User: The target is the molybdopterin synthase sulfur carrier subunit from Alphaproteobacteria.

Target sequence: MAKVKVTLTTGTALQFTDGATEVHVEARNADQMVKALEARFPGLGTAIEQTMSIAIDGVILPDAFLEKVDEDSEISILPKIGGGKKISNSKTY

Starting minibinder: HESLEFEALYEEIIAILIKKNKEKGVEKLSPSQKKSFKIMEDIVNKGFLNISKKEKKELLKEAEPLAKEGNEEAKIIVNMIRSYLN

Modelled complex:
Amino acid sequence: MAKVKVTLTTGTALQFTDGATEVHVEARNADQMVKALEARFPGLGTAIEQTMSIAIDGVILPDAFLEKVDEDSEISILPKIGGGKKISNSKTY
Amino acid sequence: HESLEFEALYEEIIAILIKKNKEKGVEKLSPSQKKSFKIMEDIVNKGFLNISKKEKKELLKEAEPLAKEGNEEAKIIVNMIRSYLN
């Protein structure tokens, strides 16, 4: 487990972390990181999965789930704005 | 006023991405990501509202093929410019 610094936009911080735009959690990959963030800040992990992107070292990773993280990683949680190519799940089989 | 909030959020997102890229070294970016990084730098350095409508359309044309390749940063750029132009 590494102590990972996570950077949030101002709006995300106001909503979930009492205004703290930099928070720390222990994780070795992005999945553990999201779970740790959810445990510490209820609702944040769900919001990340549903409405936000994860960037590592300034690169947005569309599928960051198993990506490794450590104390040297520059992690950012960035809201998604606009729809784009997201798939509606109402009738997916 | 909602339009101004979206523009400020887009600029905040782009600024964060630029800062983290610089901290980790821009030479590590893929060719596609280097192109989107340059567009993001142009936007932040000039200020999005200071970029003319004609120049915004030119940046959009540069970013669209990058977004189609799967470049997520370019998708942000496309969304930002289209939101303003439309």

Model: All structures and outcomes here come from computation, not from experiment.

User: Binder Lys20 forms a salt bridge with target Glu74 and a hydrogen bond with Thr7, while binder Gln33 rests on target Val59. Gain, loss or no change from Lys20Tyr with Gln33Ile?

Model: A large predicted loss, with no reliable bound pose. Tyrosine cannot keep the salt bridge, which may be the cause, though either substitution could contribute.

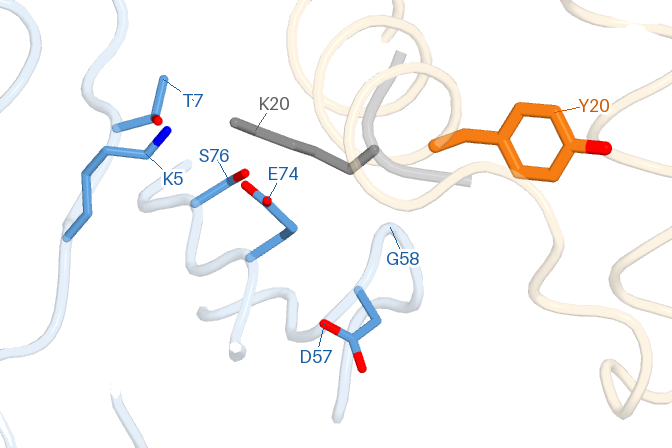
Lys20Tyr overlaid on the starting pose, old side chain gray and new orange, with target Lys5, Thr7, Asp57, Gly58, Glu74 and Ser76 in blue. Only one of the repeated predictions is pictured each time, with dashes for its possible hydrogen bonds; the description keeps to bonds found in a majority of the models.

User: Binder Glu23 sits near the target's similarly charged Glu74. Would binding be better or worse after Glu23Arg?

Model: Much worse, the prediction suggests. The mutant has no convincing placement, and the contacts don't explain why, since arginine should relieve that repulsion.

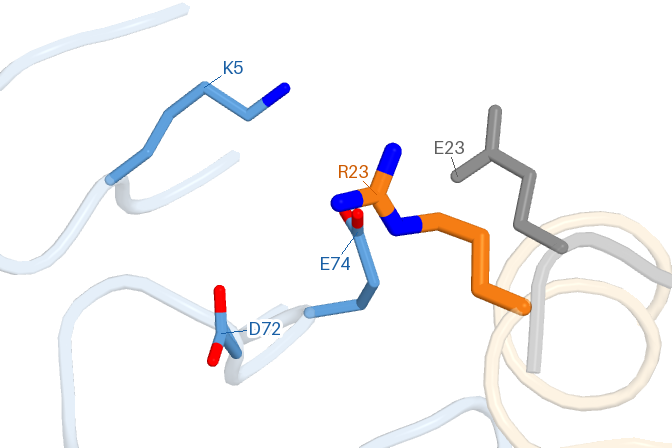
Glu23Arg overlaid near target Lys5, Asp72 and Glu74.

User: Binder Glu12 hydrogen-bonds to target Thr10, and binder Glu73 to the backbone of target Ile60. Does binding survive Glu12Lys with Glu73Ser intact?

Model: No, predicted binding weakens sharply and the pose becomes uncertain. Lysine cannot accept hydrogen bonds as glutamate does, and serine may be too short, but their effects aren't separated.

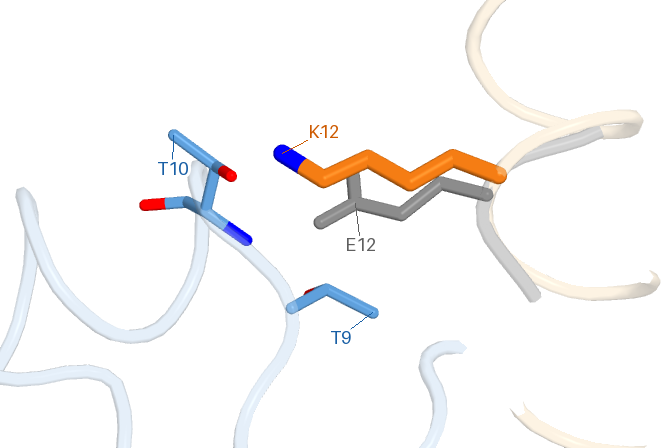
Glu12Lys overlaid near target Thr9 and Thr10.

User: Glu72, in the binder's fourth helix, lies against target Ile60 and Pro62. Would Glu72Asp make the binder better?

Model: Probably not; it looks far worse, with no dependable modelled complex. Aspartate keeps the charge but is one carbon shorter, so reach may matter here.

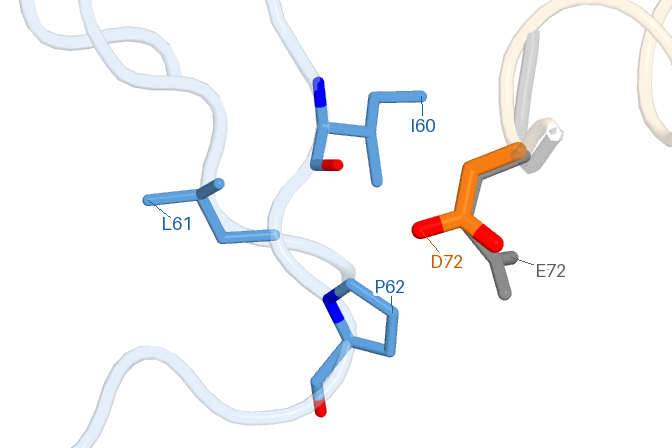
Glu72Asp overlaid near target Ile60, Leu61 and Pro62.

User: Binder Lys24 pairs with target Asp57 and hydrogen-bonds to the Asp72 backbone. Leu29, in a binder loop, grazes target Val59. If we make Lys24Tyr and Leu29Met, do we lose affinity?

Model: Yes, predicted affinity falls steeply, leaving no clear pose. Losing lysine's charge beside these acidic loops seems the likelier cause, though methionine may share the blame.

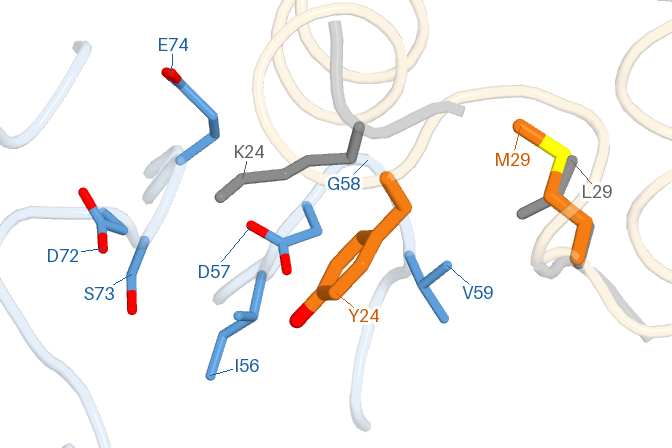
Lys24Tyr and Leu29Met overlaid near target Ile56, Asp57, Gly58, Val59, Asp72, Ser73 and Glu74.

User: Binder Phe6 brushes target Ile81, and binder Asn21 hydrogen-bonds to the backbone of target Gly58. Should I prioritize Phe6Ile with Asn21Glu?

Model: No, deprioritize it; computed binding drops greatly and the placement is unresolved. Glutamate cannot donate a hydrogen bond and may repel target Asp57, although Phe6Ile could also hurt.

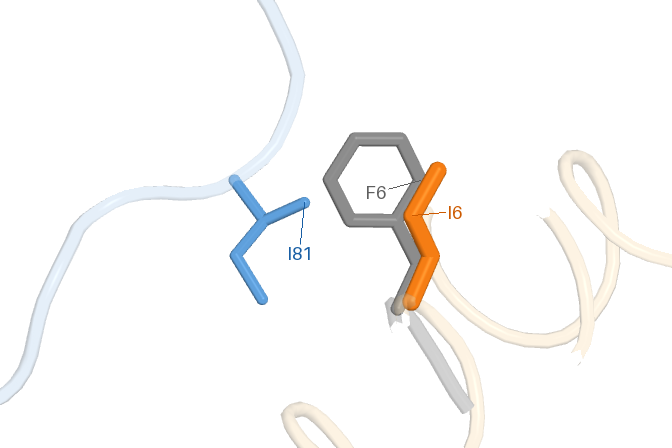
Phe6Ile overlaid near target Ile81.

User: Gain, loss or no change from Glu12Arg with Asn21Asp, which replace the binder's hydrogen-bond partners for target Thr10 and Gly58?

Model: A heavy predicted loss, without a trustworthy pose. Either substitution could break a bond: one swaps an acceptor for a donor, and the other removes a donor.

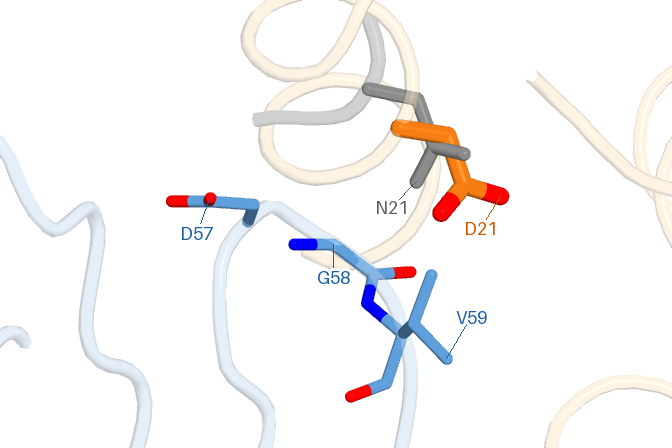
Asn21Asp overlaid near target Asp57, Gly58 and Val59.

User: Ile16, in the binder's first helix, nestles against target Thr9 and Leu78. Better or worse after Ile16Gln?

Model: Far worse, apparently, and no credible complex is predicted. A polar amide is probably a poor partner for the hydrophobic target Leu78.

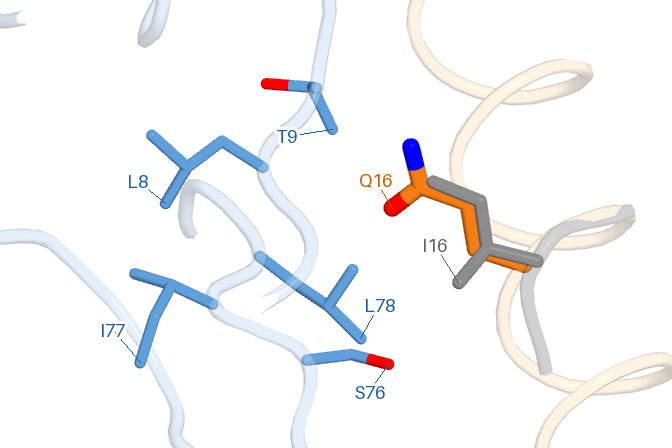
Ile16Gln overlaid near target Leu8, Thr9, Ser76, Ile77 and Leu78.

User: Does binding survive Ile16Thr, at that same contact, intact?

Model: No, it is expected to weaken greatly, again with an uncertain pose. Threonine keeps isoleucine's branching but is smaller and more polar, suggesting that this position needs nonpolar bulk.

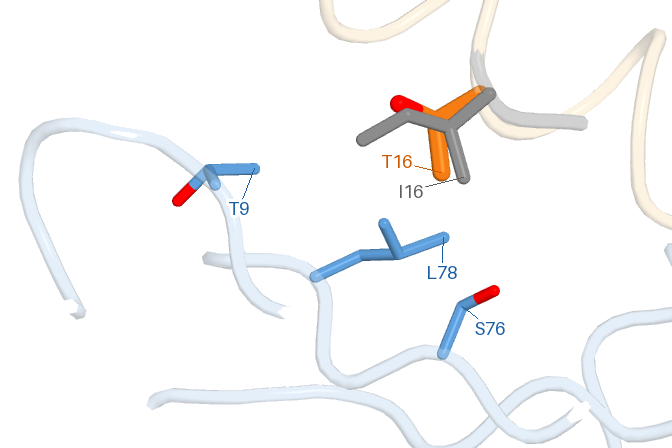
Ile16Thr overlaid near target Thr9, Ser76 and Leu78.

User: Would Lys24Thr alone, at the residue that pairs with target Asp57, make the binder better?

Model: Probably not; it looks much worse and cannot be placed reliably. Both replacements tried here remove a long, positive side chain, which the acidic loops likely favor. The start remains the best design so far.

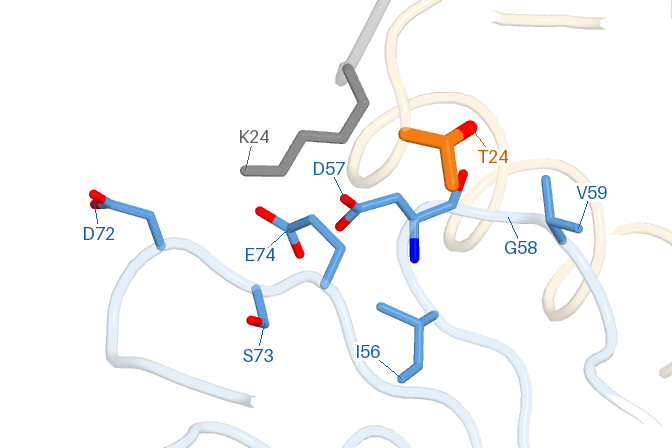
Lys24Thr overlaid near target Ile56, Asp57, Gly58, Val59, Asp72, Ser73 and Glu74.

User: Binder Asn21 touches target Gly58 and bonds to its backbone. If we make Asn21Gln, do we lose affinity?

Model: No, we gain predicted affinity, and Gln21 is carried forward. Its contacts are the same, so they don't explain the gain. Unlike the acidic replacements, glutamine keeps the amide donor, and its extra length may ease the geometry.

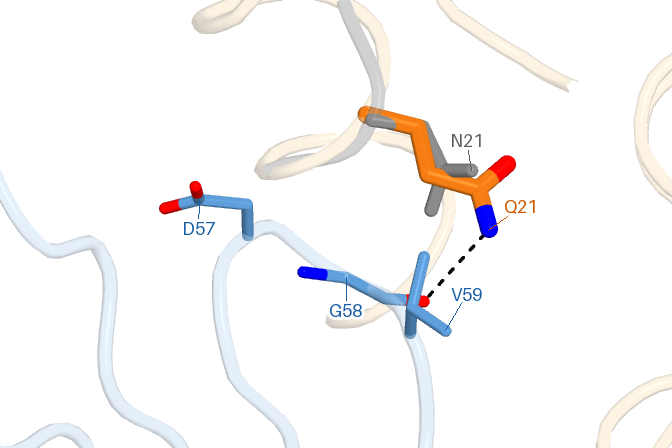
Asn21Gln with target Asp57, Gly58 and Val59.

User: In that design, binder Glu12 touches target Thr9 and bonds to both the backbone and side chain of Thr10. Should I prioritize Glu12Leu?

Model: No, modelled binding falls sharply, with no settled pose. Leucine's side chain cannot hydrogen-bond. Together with the lysine and arginine mutants, this suggests a need for an acceptor here.

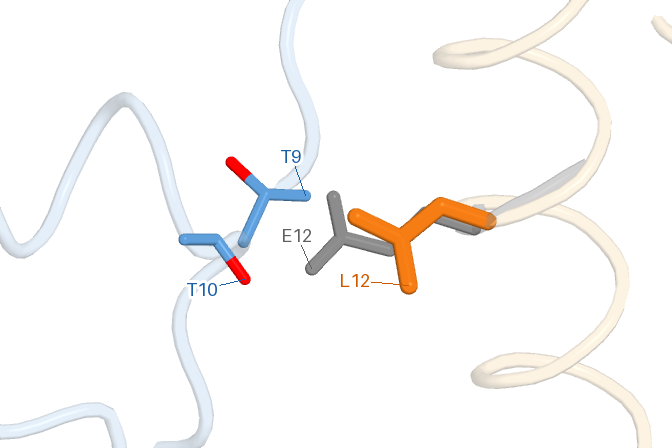
Glu12Leu overlaid on the earlier pose near target Thr9 and Thr10.

User: Binder Glu73 hydrogen-bonds to the backbone of target Ile60. Gain, loss or no change from Glu73Asn?

Model: A predicted gain. Asn73 keeps that bond and adds one to the backbone of target Gly58, probably because an amide can both accept and donate. The best design so far now carries Gln21 and Asn73.

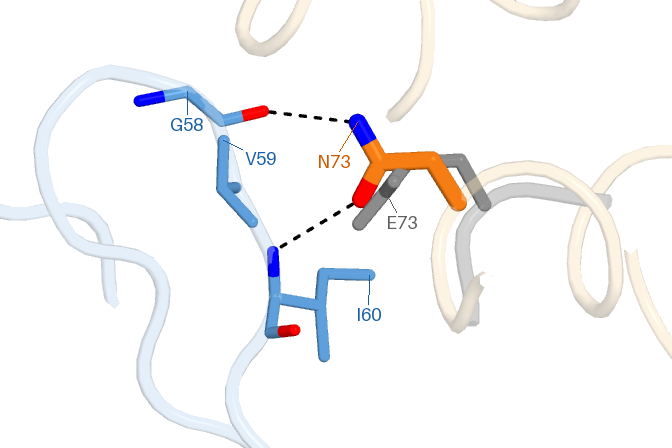
Glu73Asn with target Gly58, Val59 and Ile60.

User: Binder Ile13 sits against target Leu78, Pro79 and Ile81, while binder Lys20 engages target Thr7 and Glu74. Better or worse after Ile13Glu with Lys20Arg?

Model: Much worse, by prediction. Arg20 retains the hydrogen bond and salt bridge, but Glu13 loses target Pro79, and binder Leu9 loses target Thr9 and Pro79. A charge on this hydrophobic patch is the likelier problem, though neither substitution is tested alone.

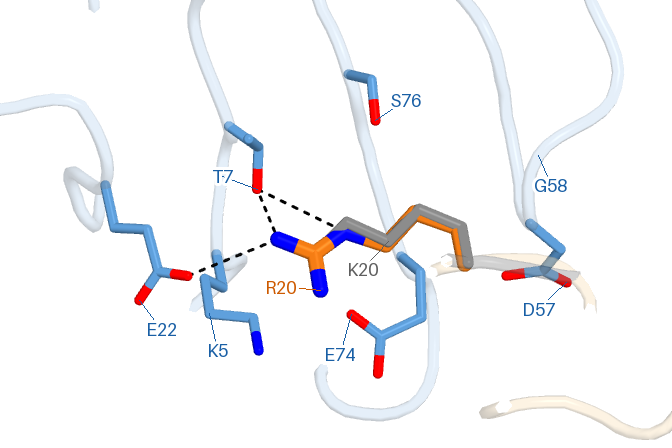
Lys20Arg with target Lys5, Thr7, Glu22, Asp57, Gly58, Glu74 and Ser76.

User: Binder Phe6 now rests on target Ile81, and binder Glu23 still lies near target Glu74. Does binding survive Phe6Gln with Glu23Lys intact?

Model: Yes, and it is predicted to improve, so both are kept. Gln6 still contacts target Ile81, while Lys23 forms a salt bridge with target Glu74 despite the nearby target Lys5. That bridge may help, but its effect isn't isolated, and arginine here fares badly in the starting design, so charge alone is an incomplete explanation.

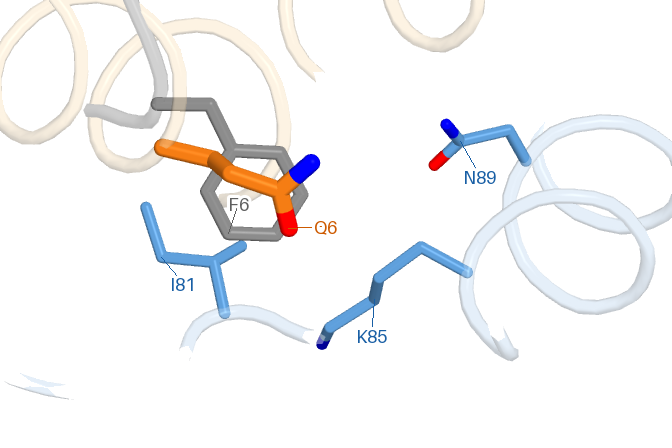
Phe6Gln with target Ile81, Lys85 and Asn89.

User: Binder Ile76 leans on target Ile60. Would Ile76Leu make the binder better?

Model: Probably not; predicted binding looks about the same. Leucine only skims target Ile60, so close packing here may be dispensable. The best design so far keeps Ile76.

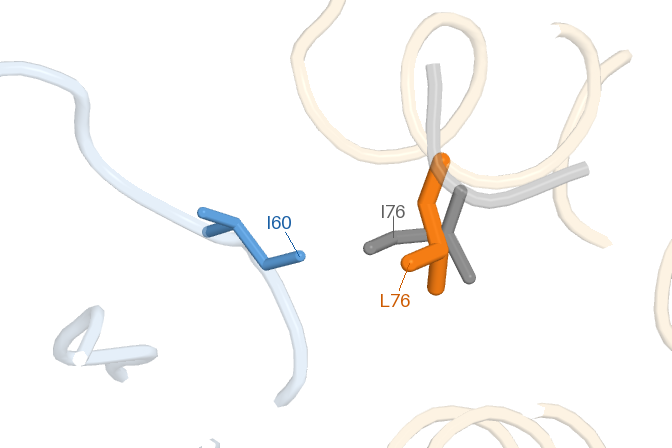
Ile76Leu with target Ile60.

User: Which design is best overall?

Model: The one with Phe6Gln, Asn21Gln, Glu23Lys and Glu73Asn. It has a confidently modelled interface and is predicted to be far better than the start.

Final sequence: HESLEQEALYEEIIAILIKKQKKKGVEKLSPSQKKSFKIMEDIVNKGFLNISKKEKKELLKEAEPLAKEGNENAKIIVNMIRSYLN

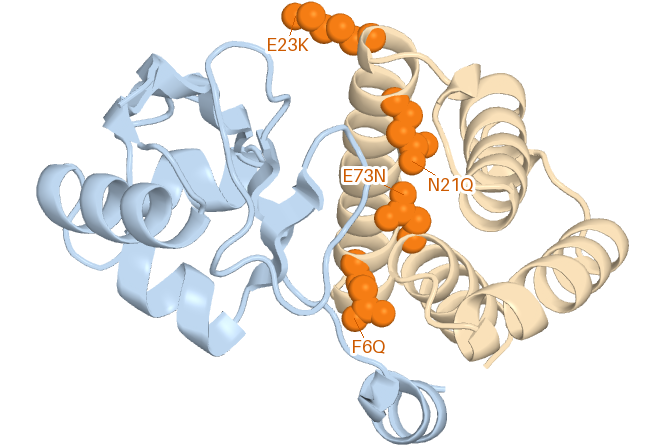
The final complex, target pale blue and binder pale orange, with side chains that differ from the start as orange spheres.

User: What does this target want from a binder?

Model: The predictions favor a hydrophobic face on the binder's first helix, where Leu9, Tyr10, Ile13, Ile16 and Leu17 together cover target Leu78, Pro79 and Ile81. Polar anchors flank it: an acceptor, binder Glu12, for target Thr10, and an amide, preferably binder Gln21, for the target's Gly58 backbone. Binder lysines at 20, 23 and 24 meet the acidic target Glu74 and Asp57, although Lys23 is supported only alongside Gln6.

On the binder's fourth helix, the predictions favor glutamate's reach at 72 and asparagine at 73 against the target loop around Ile60, with either isoleucine or leucine at 76.

They disfavor polar residues at binder position 16, leucine at 12, arginine at 23, aspartate at 72 and the loss of Lys24. Positive charge at 12, acids at 13 or 21 and tyrosine at 20 also look risky, though that evidence comes only from paired substitutions.